Binder design against the bacterial glycine cleavage system H protein

Target sequence: MKKFAESHEYVIVEGNVGTVGISVGAADELGDITYVDLPEVGKEIKKGDAVCSVESVKSAGDIYSPVSGKIIEVNSDLEDAPEKINEDAEGEGWIYKIELSDESELDSLKDED

Starting binder sequence: PSRRDKRRFRGFLRFILARMEEGRSREELEEYAREFYERFPQLREFAARIIREVIDLYDRRNQ

Here is the predicted structure of the unmutated complex.
Amino acid sequence: MKKFAESHEYVIVEGNVGTVGISVGAADELGDITYVDLPEVGKEIKKGDAVCSVESVKSAGDIYSPVSGKIIEVNSDLEDAPEKINEDAEGEGWIYKIELSDESELDSLKDED
Amino acid sequence: PSRRDKRRFRGFLRFILARMEEGRSREELEEYAREFYERFPQLREFAARIIREVIDLYDRRNQ
């Protein structure tokens, strides 16, 4: 199941784990990404919190979590190859995985960006 | 330079190399570099020689 926030983050849900990143459109709007400030594994976050940030040559954007939970994994490939977000934002460009604490939050998210 | 600054520079270098694969002009590459140094002036001395050498090699290959 894939859902989108108003701020253009997505979450792909499998069981009680959500994979979070930014939509293809958001990646295109930012331009060529050169740095990702990855969050720490184990951090507890709430829906709408600024979790991390993404920098391009010309701009920067905060990533707001579409869901609440505990971060259980980050995409360490983005440390050396942040352009993977531009190449495959909704696949290999995922940013973090979160163990969901409130699955009802998915009901308020959009089915499409 | 800090670990974060080194990652920023590596990402920027990868960006520059990708623009070279696209055939962007030397002038465009130099503009990108100027913008990078304005955002991260602490990296100017470290990065400027490397970026200039990479751009010079690119320019020679396209002559």
């Amino acid at each position: 199941m894939k859902k989108f926030a108003e701020s253009h983050e997505y979450v792909i849900v499998e069981g009680n784990v959500g994979t979070v990143g930014i939509s293809v459109g958001a990646a295109d709007e930012l331009g060529d990404i050169t740095y990702v400030d990855l969050p720490e594994v184990g951090k507890e976050i709430k829906k709408g919190d600024a979790v991390c940030s993404v920098e391009s040559v010309k701009s920067a954007g905060d990533i707001y979590s579409p869901v609440s939970g505990k971060i259980i994994e980050v995409n360490s490939d983005l440390e050396d190859a942040p352009e993977k977000i531009n190449e495959d934002a909704e696949g290999e460009g995922w940013i973090y995985k979160i163990e969901l604490s409130d699955e009802s939050e998915l009901d308020s998210l959009k089915d499409e960006d | 330079p800090s670990r974060r600054d080194k990652r920023r520079f590596r990402g920027f270098l990868r960006f520059i190399l990708a623009r070279m694969e696209e055939g962007r002009s030397r002038e465009e590459l130099e503009e990108y570099a100027r913008e990078f140094y304005e955002r991260f002036p602490q990296l100017r001395e470290f990065a400027a020689r490397i970026i200039r050498e990479v751009i010079d090699l690119y320019d020679r290959r396209n002559q």

All structures and effects on binding described here are computed, and none has been tested by experiment.

Variant 1. F40L replaces a binder loop residue, Phe40, that only grazes the target's Glu55. The replacement is predicted to strengthen binding greatly over the starting design and becomes the baseline. Leu40 is equally peripheral, but the binder's Arg39 gains a salt bridge to Glu55 and its Glu35 settles against the target's Lys58, while some first-helix contacts lapse. The smaller side chain may let its neighbors seat better.

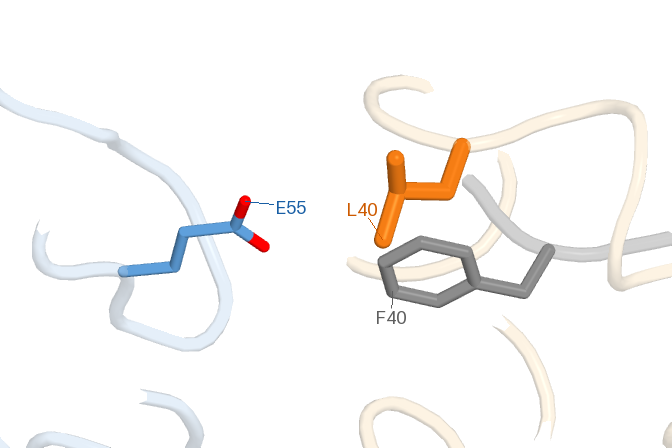
F40L beside the target's Glu55, with the old side chain gray, the new one orange and target residues blue. In every panel, a dashed line is a polar contact in that particular model; some don't hold up in repeat predictions, and the text doesn't count them.

Variant 2. L40Y puts a ring back where the binder's Leu40 brushes the target's Glu55. Where it is made, predicted affinity slips, and Leu40 stays. Tyr40 hydrogen-bonds to Glu55, but the binder's Phe15, Glu35 and Arg39 all lose some packing. Since both phenylalanine and tyrosine trail leucine, an aromatic ring probably fits this loop less well.

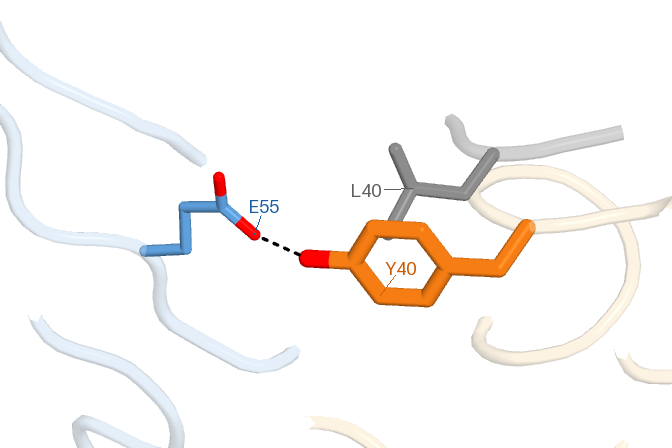
L40Y with the target's Glu55.

Variant 3. R19P changes Arg19, in the binder's first helix, which has only a fleeting contact with the target's Asp32. Relative to the baseline, it severely weakens the modeled association and is dropped. No reliable bound arrangement emerges. Proline lacks the backbone NH that a helix needs, so distortion is a likelier cause than the lost contact.

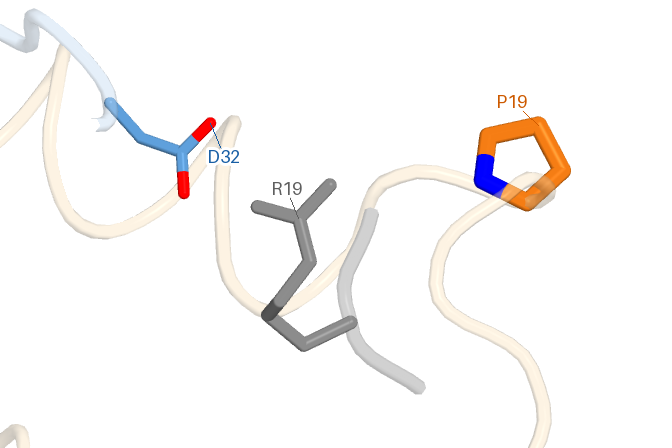
R19P, laid onto the earlier design's pose, with the target's Asp32.

Variant 4. R4M/E35L/R39W removes three charges from the binder. Arg4 pairs with the target's Asp37 and Glu35 rests on its Lys58, while Arg39 pairs with Glu55, hydrogen-bonds to the Ser56 and Val57 backbone and lies along Lys58 and Ser59. The set sharply weakens predicted affinity and is discarded. The model cannot place this binder with confidence. Losing the well-connected Arg39 is a plausible cause, though the replacements cannot be separated.

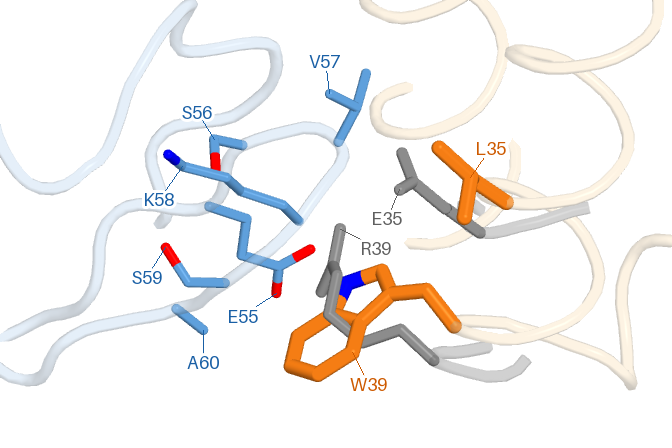
R39W and E35L with target residues Glu55 through Ala60.

Variant 5. R8W/R19K/Y32H alters the binder's Arg8, which lies on the target's Tyr35 and forms a salt bridge with Glu55, along with Arg19 and Tyr32, which skim the target's Asp32 and Val57, respectively. With these replacements, the binder is expected to bind far less tightly, so the baseline stands. Its position on the target is again uncertain. Tryptophan cannot reproduce the charge pairing of Arg8, but the other replacements may contribute.

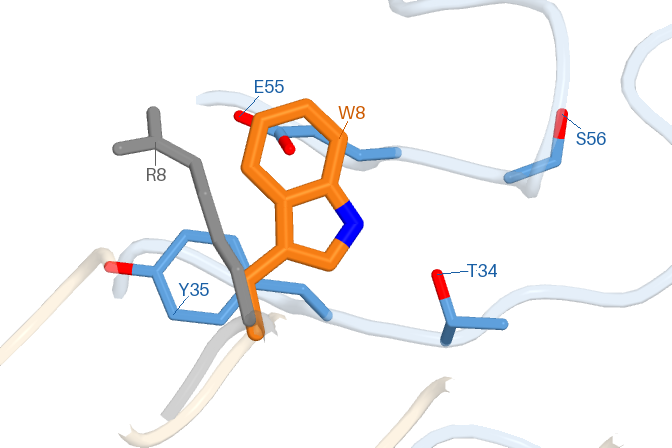
R8W, laid onto the earlier design's pose, with the target's Thr34, Tyr35, Glu55 and Ser56.

Variant 6. R7L/F15V/E35M changes the binder's Arg7, which rests on the target's Tyr35; Phe15, which covers Asp32, Thr34 and Val57; and Glu35, which meets Lys58. The combination strengthens computed binding and becomes the baseline. Leu7 touches both Tyr35 and Glu79, Val15 keeps Asp32 and Val57, and Met35 reaches Val57. The binder's Arg3 also pairs with Glu79, and its Arg4 engages Tyr35. Nonpolar packing around Tyr35 and Val57 may explain the gain, but no single replacement can be credited.

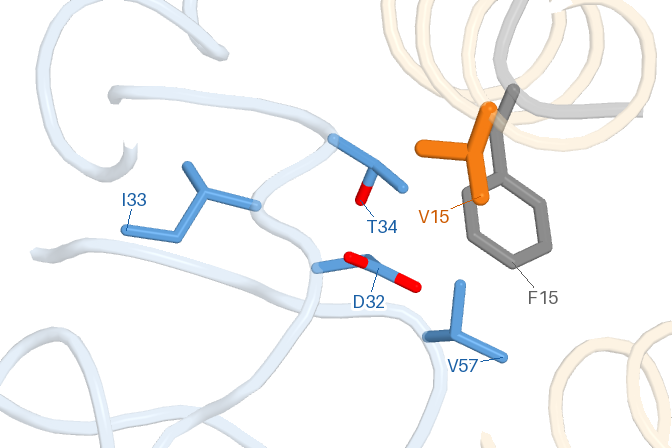
F15V with the target's Asp32, Ile33, Thr34 and Val57.

Variant 7. R39V shortens Arg39, in the binder's second helix, which pairs with the target's Glu55 and grips the stretch from Ser56 to Ser59. Predicted affinity falls steeply, and the arginine is kept. No dependable complex is found. Valine has neither the reach nor the side-chain hydrogen-bond donors of arginine, which probably leaves that stretch unheld.

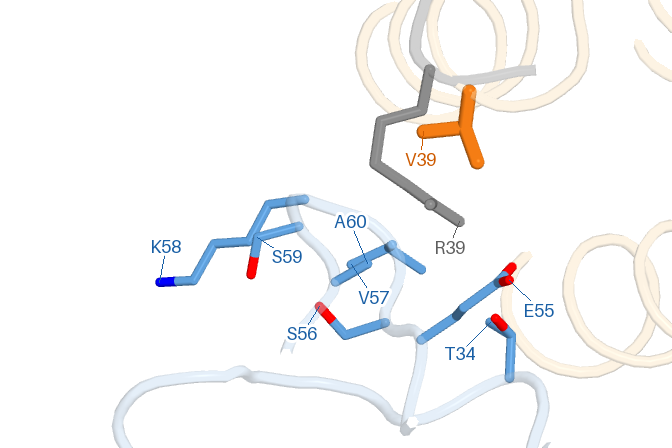
R39V with the target's Thr34 and Glu55 through Ala60.

Variant 8. A47S adds a hydroxyl at Ala47, in the binder's third helix, which has no lasting contact with the target. Relative to the baseline, it strengthens the modeled association and is carried forward. Ser47 makes no lasting contact either, and the binder's Arg4 loses a hydrogen bond to the target's Tyr35. The contacts do not explain the gain.

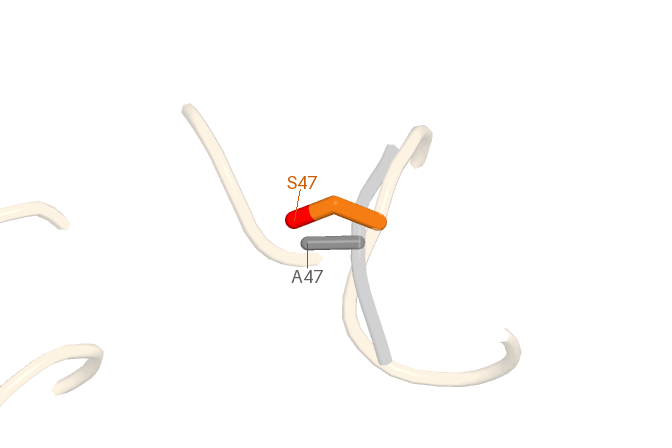
A47S, with no target residue close enough to be drawn.

Variant 9. R8D reverses the charge of the binder's Arg8, which lies on the target's Tyr35 and pairs with Glu55. It greatly weakens predicted affinity and is set aside. Asp8 still touches Tyr35 and adds a hydrogen bond to Thr34, but its negative charge sits close to that of Glu55. Trading attraction for repulsion likely outweighs the new bond.

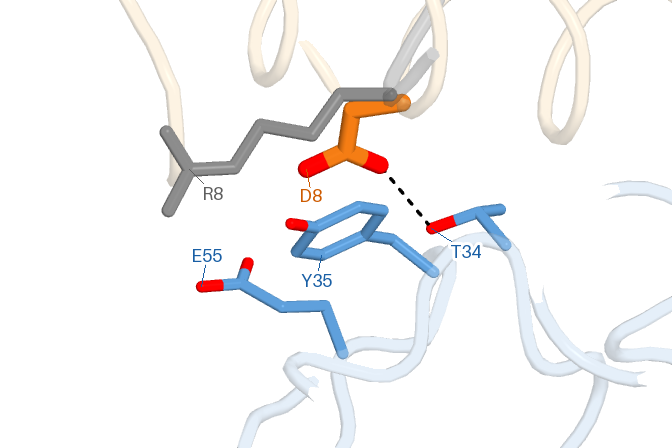
R8D with the target's Thr34, Tyr35 and Glu55.

Variant 10. R8V/R14Y/R39S replaces three binder arginines. Arg8 contacts the target's Tyr35 and Glu55, Arg14 bonds to the Asp80 backbone and pairs with Glu83, and Arg39 holds Ser56 through Ser59. The binder is expected to bind much less tightly, and the baseline is unchanged. No convincing bound arrangement remains. Positions 8 and 39 have each proved sensitive alone, so the result says little about Tyr14.

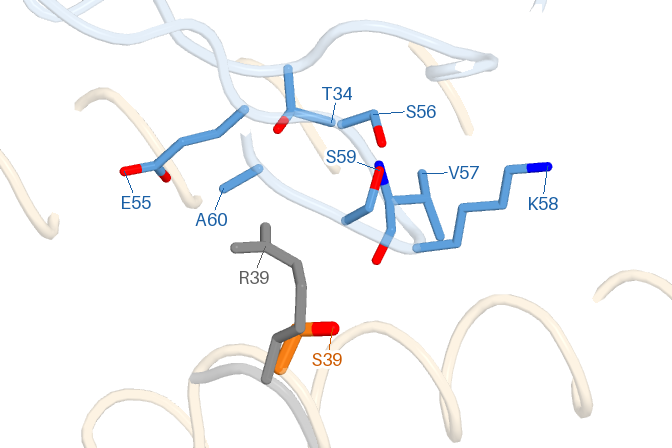
R39S, laid onto the earlier design's pose, with the target's Thr34 and Glu55 through Ala60.

Variant 11. R39Y puts an aromatic ring in place of the binder's Arg39, which bonds to the target's Ser56 and Val57 backbone and lies against Lys58 and Ser59. It weakens computed binding by a wide margin and is not kept. Tyr39 merely leans on Glu55, and the binder's Tyr32 loses its hydrogen bond to the target's Asp32. Bulk apparently cannot substitute for the backbone bonds.

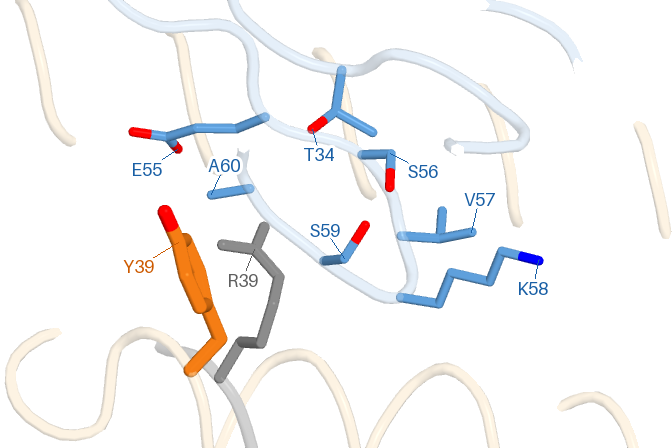
R39Y with the target's Thr34 and Glu55 through Ala60.

Variant 12. F12K introduces a charge at Phe12, a first-helix binder residue that sits against the target's Val57. Predicted affinity drops sharply, and Phe12 is retained. The model finds no trustworthy placement. Lysine is a poor partner for a nonpolar valine, and removing the ring may also loosen the binder's own packing.

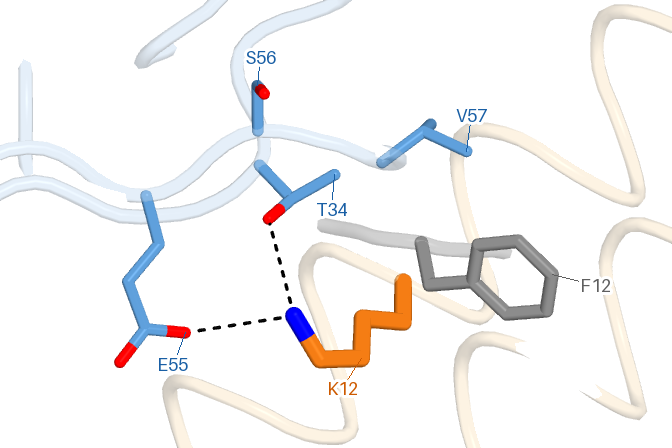
F12K with the target's Thr34, Glu55, Ser56 and Val57.

Variant 13. R8M substitutes a long, uncharged side chain for the binder's Arg8, the partner of the target's Tyr35 and Glu55. Relative to the baseline, the modeled association is far weaker, so Arg8 stays. Met8 touches both residues but forms no salt bridge, and the binder's Leu7 and Arg14 lose contacts with the target's Glu79 and Asp80, respectively. Together with R8D, this suggests that position 8 needs positive charge.

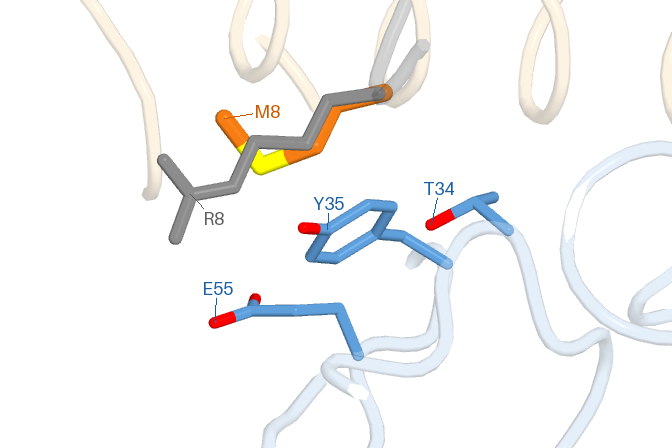
R8M with the target's Thr34, Tyr35 and Glu55.

Variant 14. R39Q places a shorter, neutral amide where the binder's Arg39 bonds to the target's Ser56 and Val57 backbone. It markedly weakens predicted affinity and is dropped. Gln39 preserves the packing on Lys58 and Ser59, but its backbone partners are Ser56 and Ser59. A similar footprint is not enough, perhaps because the Val57 bond or the charge is missing.

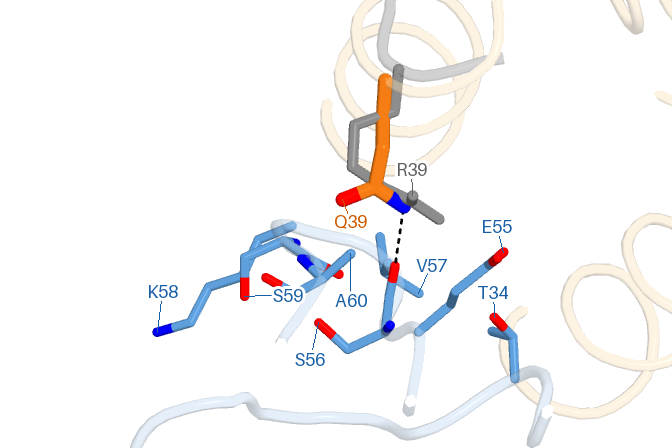
R39Q with the target's Thr34 and Glu55 through Ala60.

Variant 15. R10M removes the charge of the binder's Arg10, which rests on the target's Asp80 and forms a salt bridge with it. The binder is expected to bind about as tightly, and the baseline remains. Met10 has no persistent target contact, while the binder's Arg14 now leans on Asp80. The salt bridge either contributes little or is compensated by this neighbor.

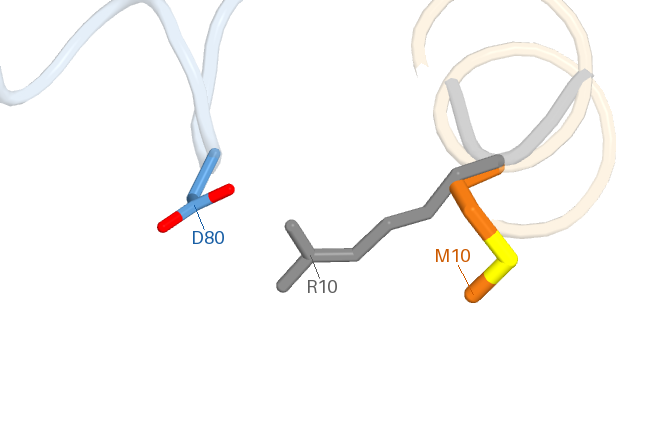
R10M with the target's Asp80.

Variant 16. R4E/R14Q/R39K changes the binder's Arg4, which lies on the target's Tyr35; Arg14, which engages Asp80 and Glu83; and Arg39, which holds Ser56 through Ser59. The set greatly weakens computed binding and is discarded. Glu4 still touches Tyr35, and Gln14 hydrogen-bonds to both former partners. Lys39 bonds to the Ser56 and Ser59 backbone but loses the Val57 bond and the packing. Charge alone may not suffice there, although Glu4 or Gln14 could share responsibility.

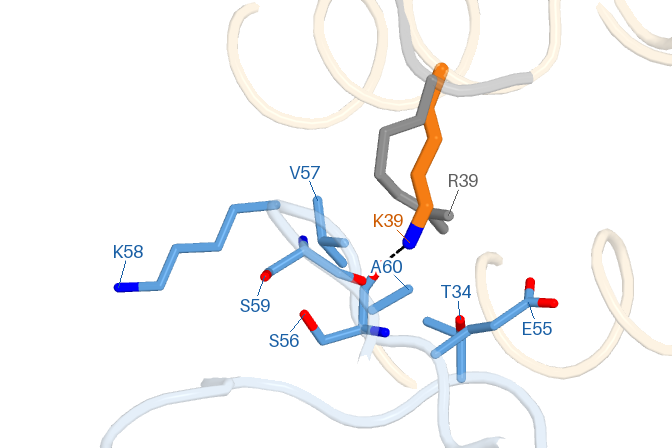
R39K with the target's Thr34 and Glu55 through Ala60.

Variant 17. L7A/S47Y/D56R trims the binder's Leu7, which touches the target's Tyr35 and Glu79, and alters third-helix Ser47 and Asp56, which have no lasting target contact. Predicted affinity slips, and none of these is carried forward. Ala7 keeps only Tyr35, the binder's Arg3 loses its salt bridge to Glu79, and Tyr47 and Arg56 remain outside the interface. This variant alone cannot distinguish lost contacts from an effect within the binder.

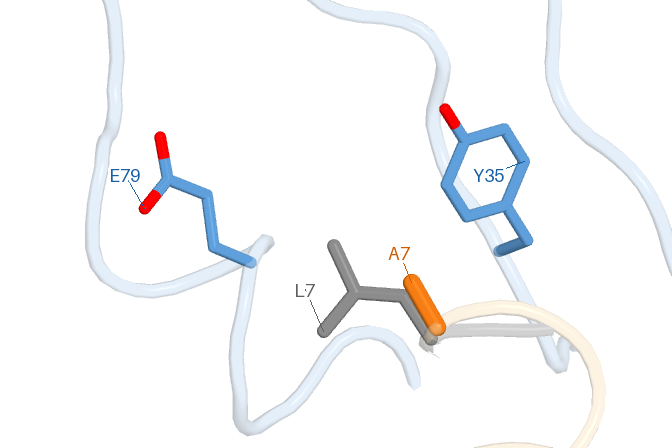
L7A with the target's Tyr35 and Glu79.

Variant 18. R14D reverses the charge of the binder's Arg14, which bonds to the target's Asp80 backbone and pairs with Glu83. The modeled association is essentially unaltered, and the baseline holds. Asp14 only brushes Asp80. These contacts therefore seem dispensable, perhaps because water competes effectively for exposed charges.

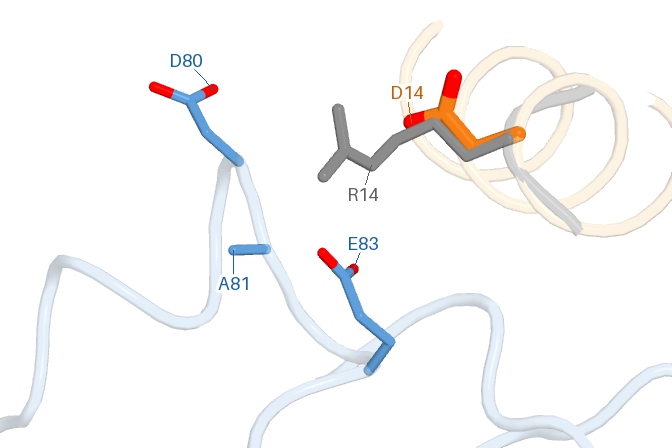
R14D with the target's Asp80, Ala81 and Glu83.

Variant 19. L7A alone shortens the binder's Leu7 where it meets the target's Tyr35 and Glu79. It leaves predicted affinity about as is, and Leu7 is kept. Ala7 retains Tyr35, while its contact with Glu79 and the salt bridge from the binder's Arg3 disappear, as in variant 17. That earlier decline thus probably involves S47Y, D56R or the combination.

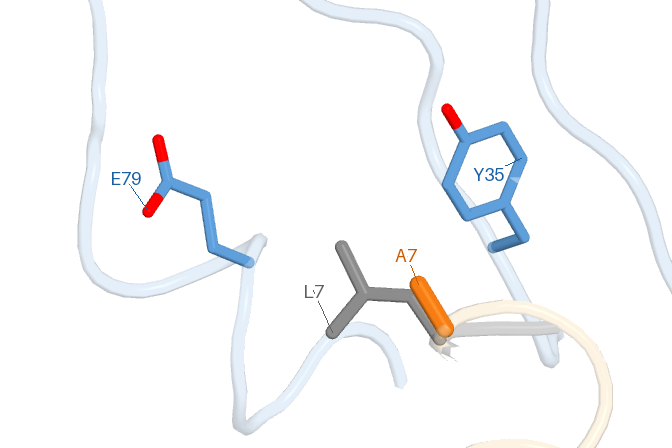
L7A on its own with the target's Tyr35 and Glu79.

The best design overall is variant 8, which carries R7L/F15V/E35M/F40L/A47S. Its interface is modeled with confidence, and it is predicted to bind far more tightly than the starting design.

Final binder sequence: PSRRDKLRFRGFLRVILARMEEGRSREELEEYARMFYERLPQLREFSARIIREVIDLYDRRNQ

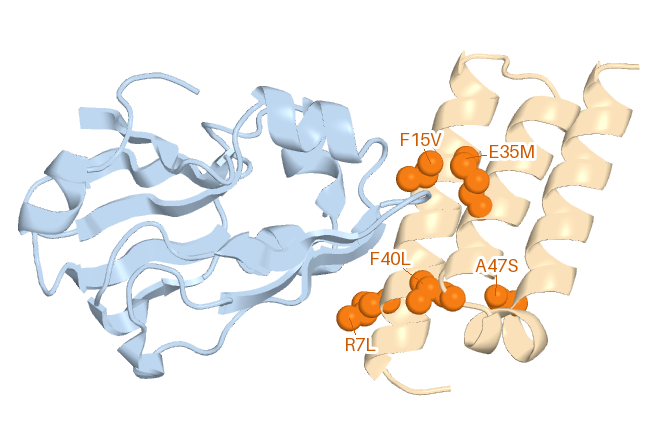
The whole final complex, with the target pale blue, the binder pale orange and side chains that differ from the start as orange spheres.

The predictions favor a binder that holds the target's Tyr35 and its stretch from Glu55 to Ser59. They favor arginine at binder position 8, lying on Tyr35 and pairing with Glu55, and at position 39, donating hydrogen bonds to the Ser56 and Val57 backbone. Around the target's Val57 they favor uncharged packing from the binder's Phe12, Val15, Tyr32, Met35 and Phe36, although only Phe12 is tested alone. Leucine at position 40 and serine at position 47 are also preferred, apparently for indirect reasons.

Contacts with the target's Glu79, Asp80 and Glu83 look less important, since binder positions 7, 10 and 14 each tolerate a replacement that gives some of them up. The predictions argue against replacing Arg8 or Arg39, placing an acid beside the target's Glu55, putting lysine at binder position 12, restoring an aromatic ring at position 40, or interrupting the first helix with proline.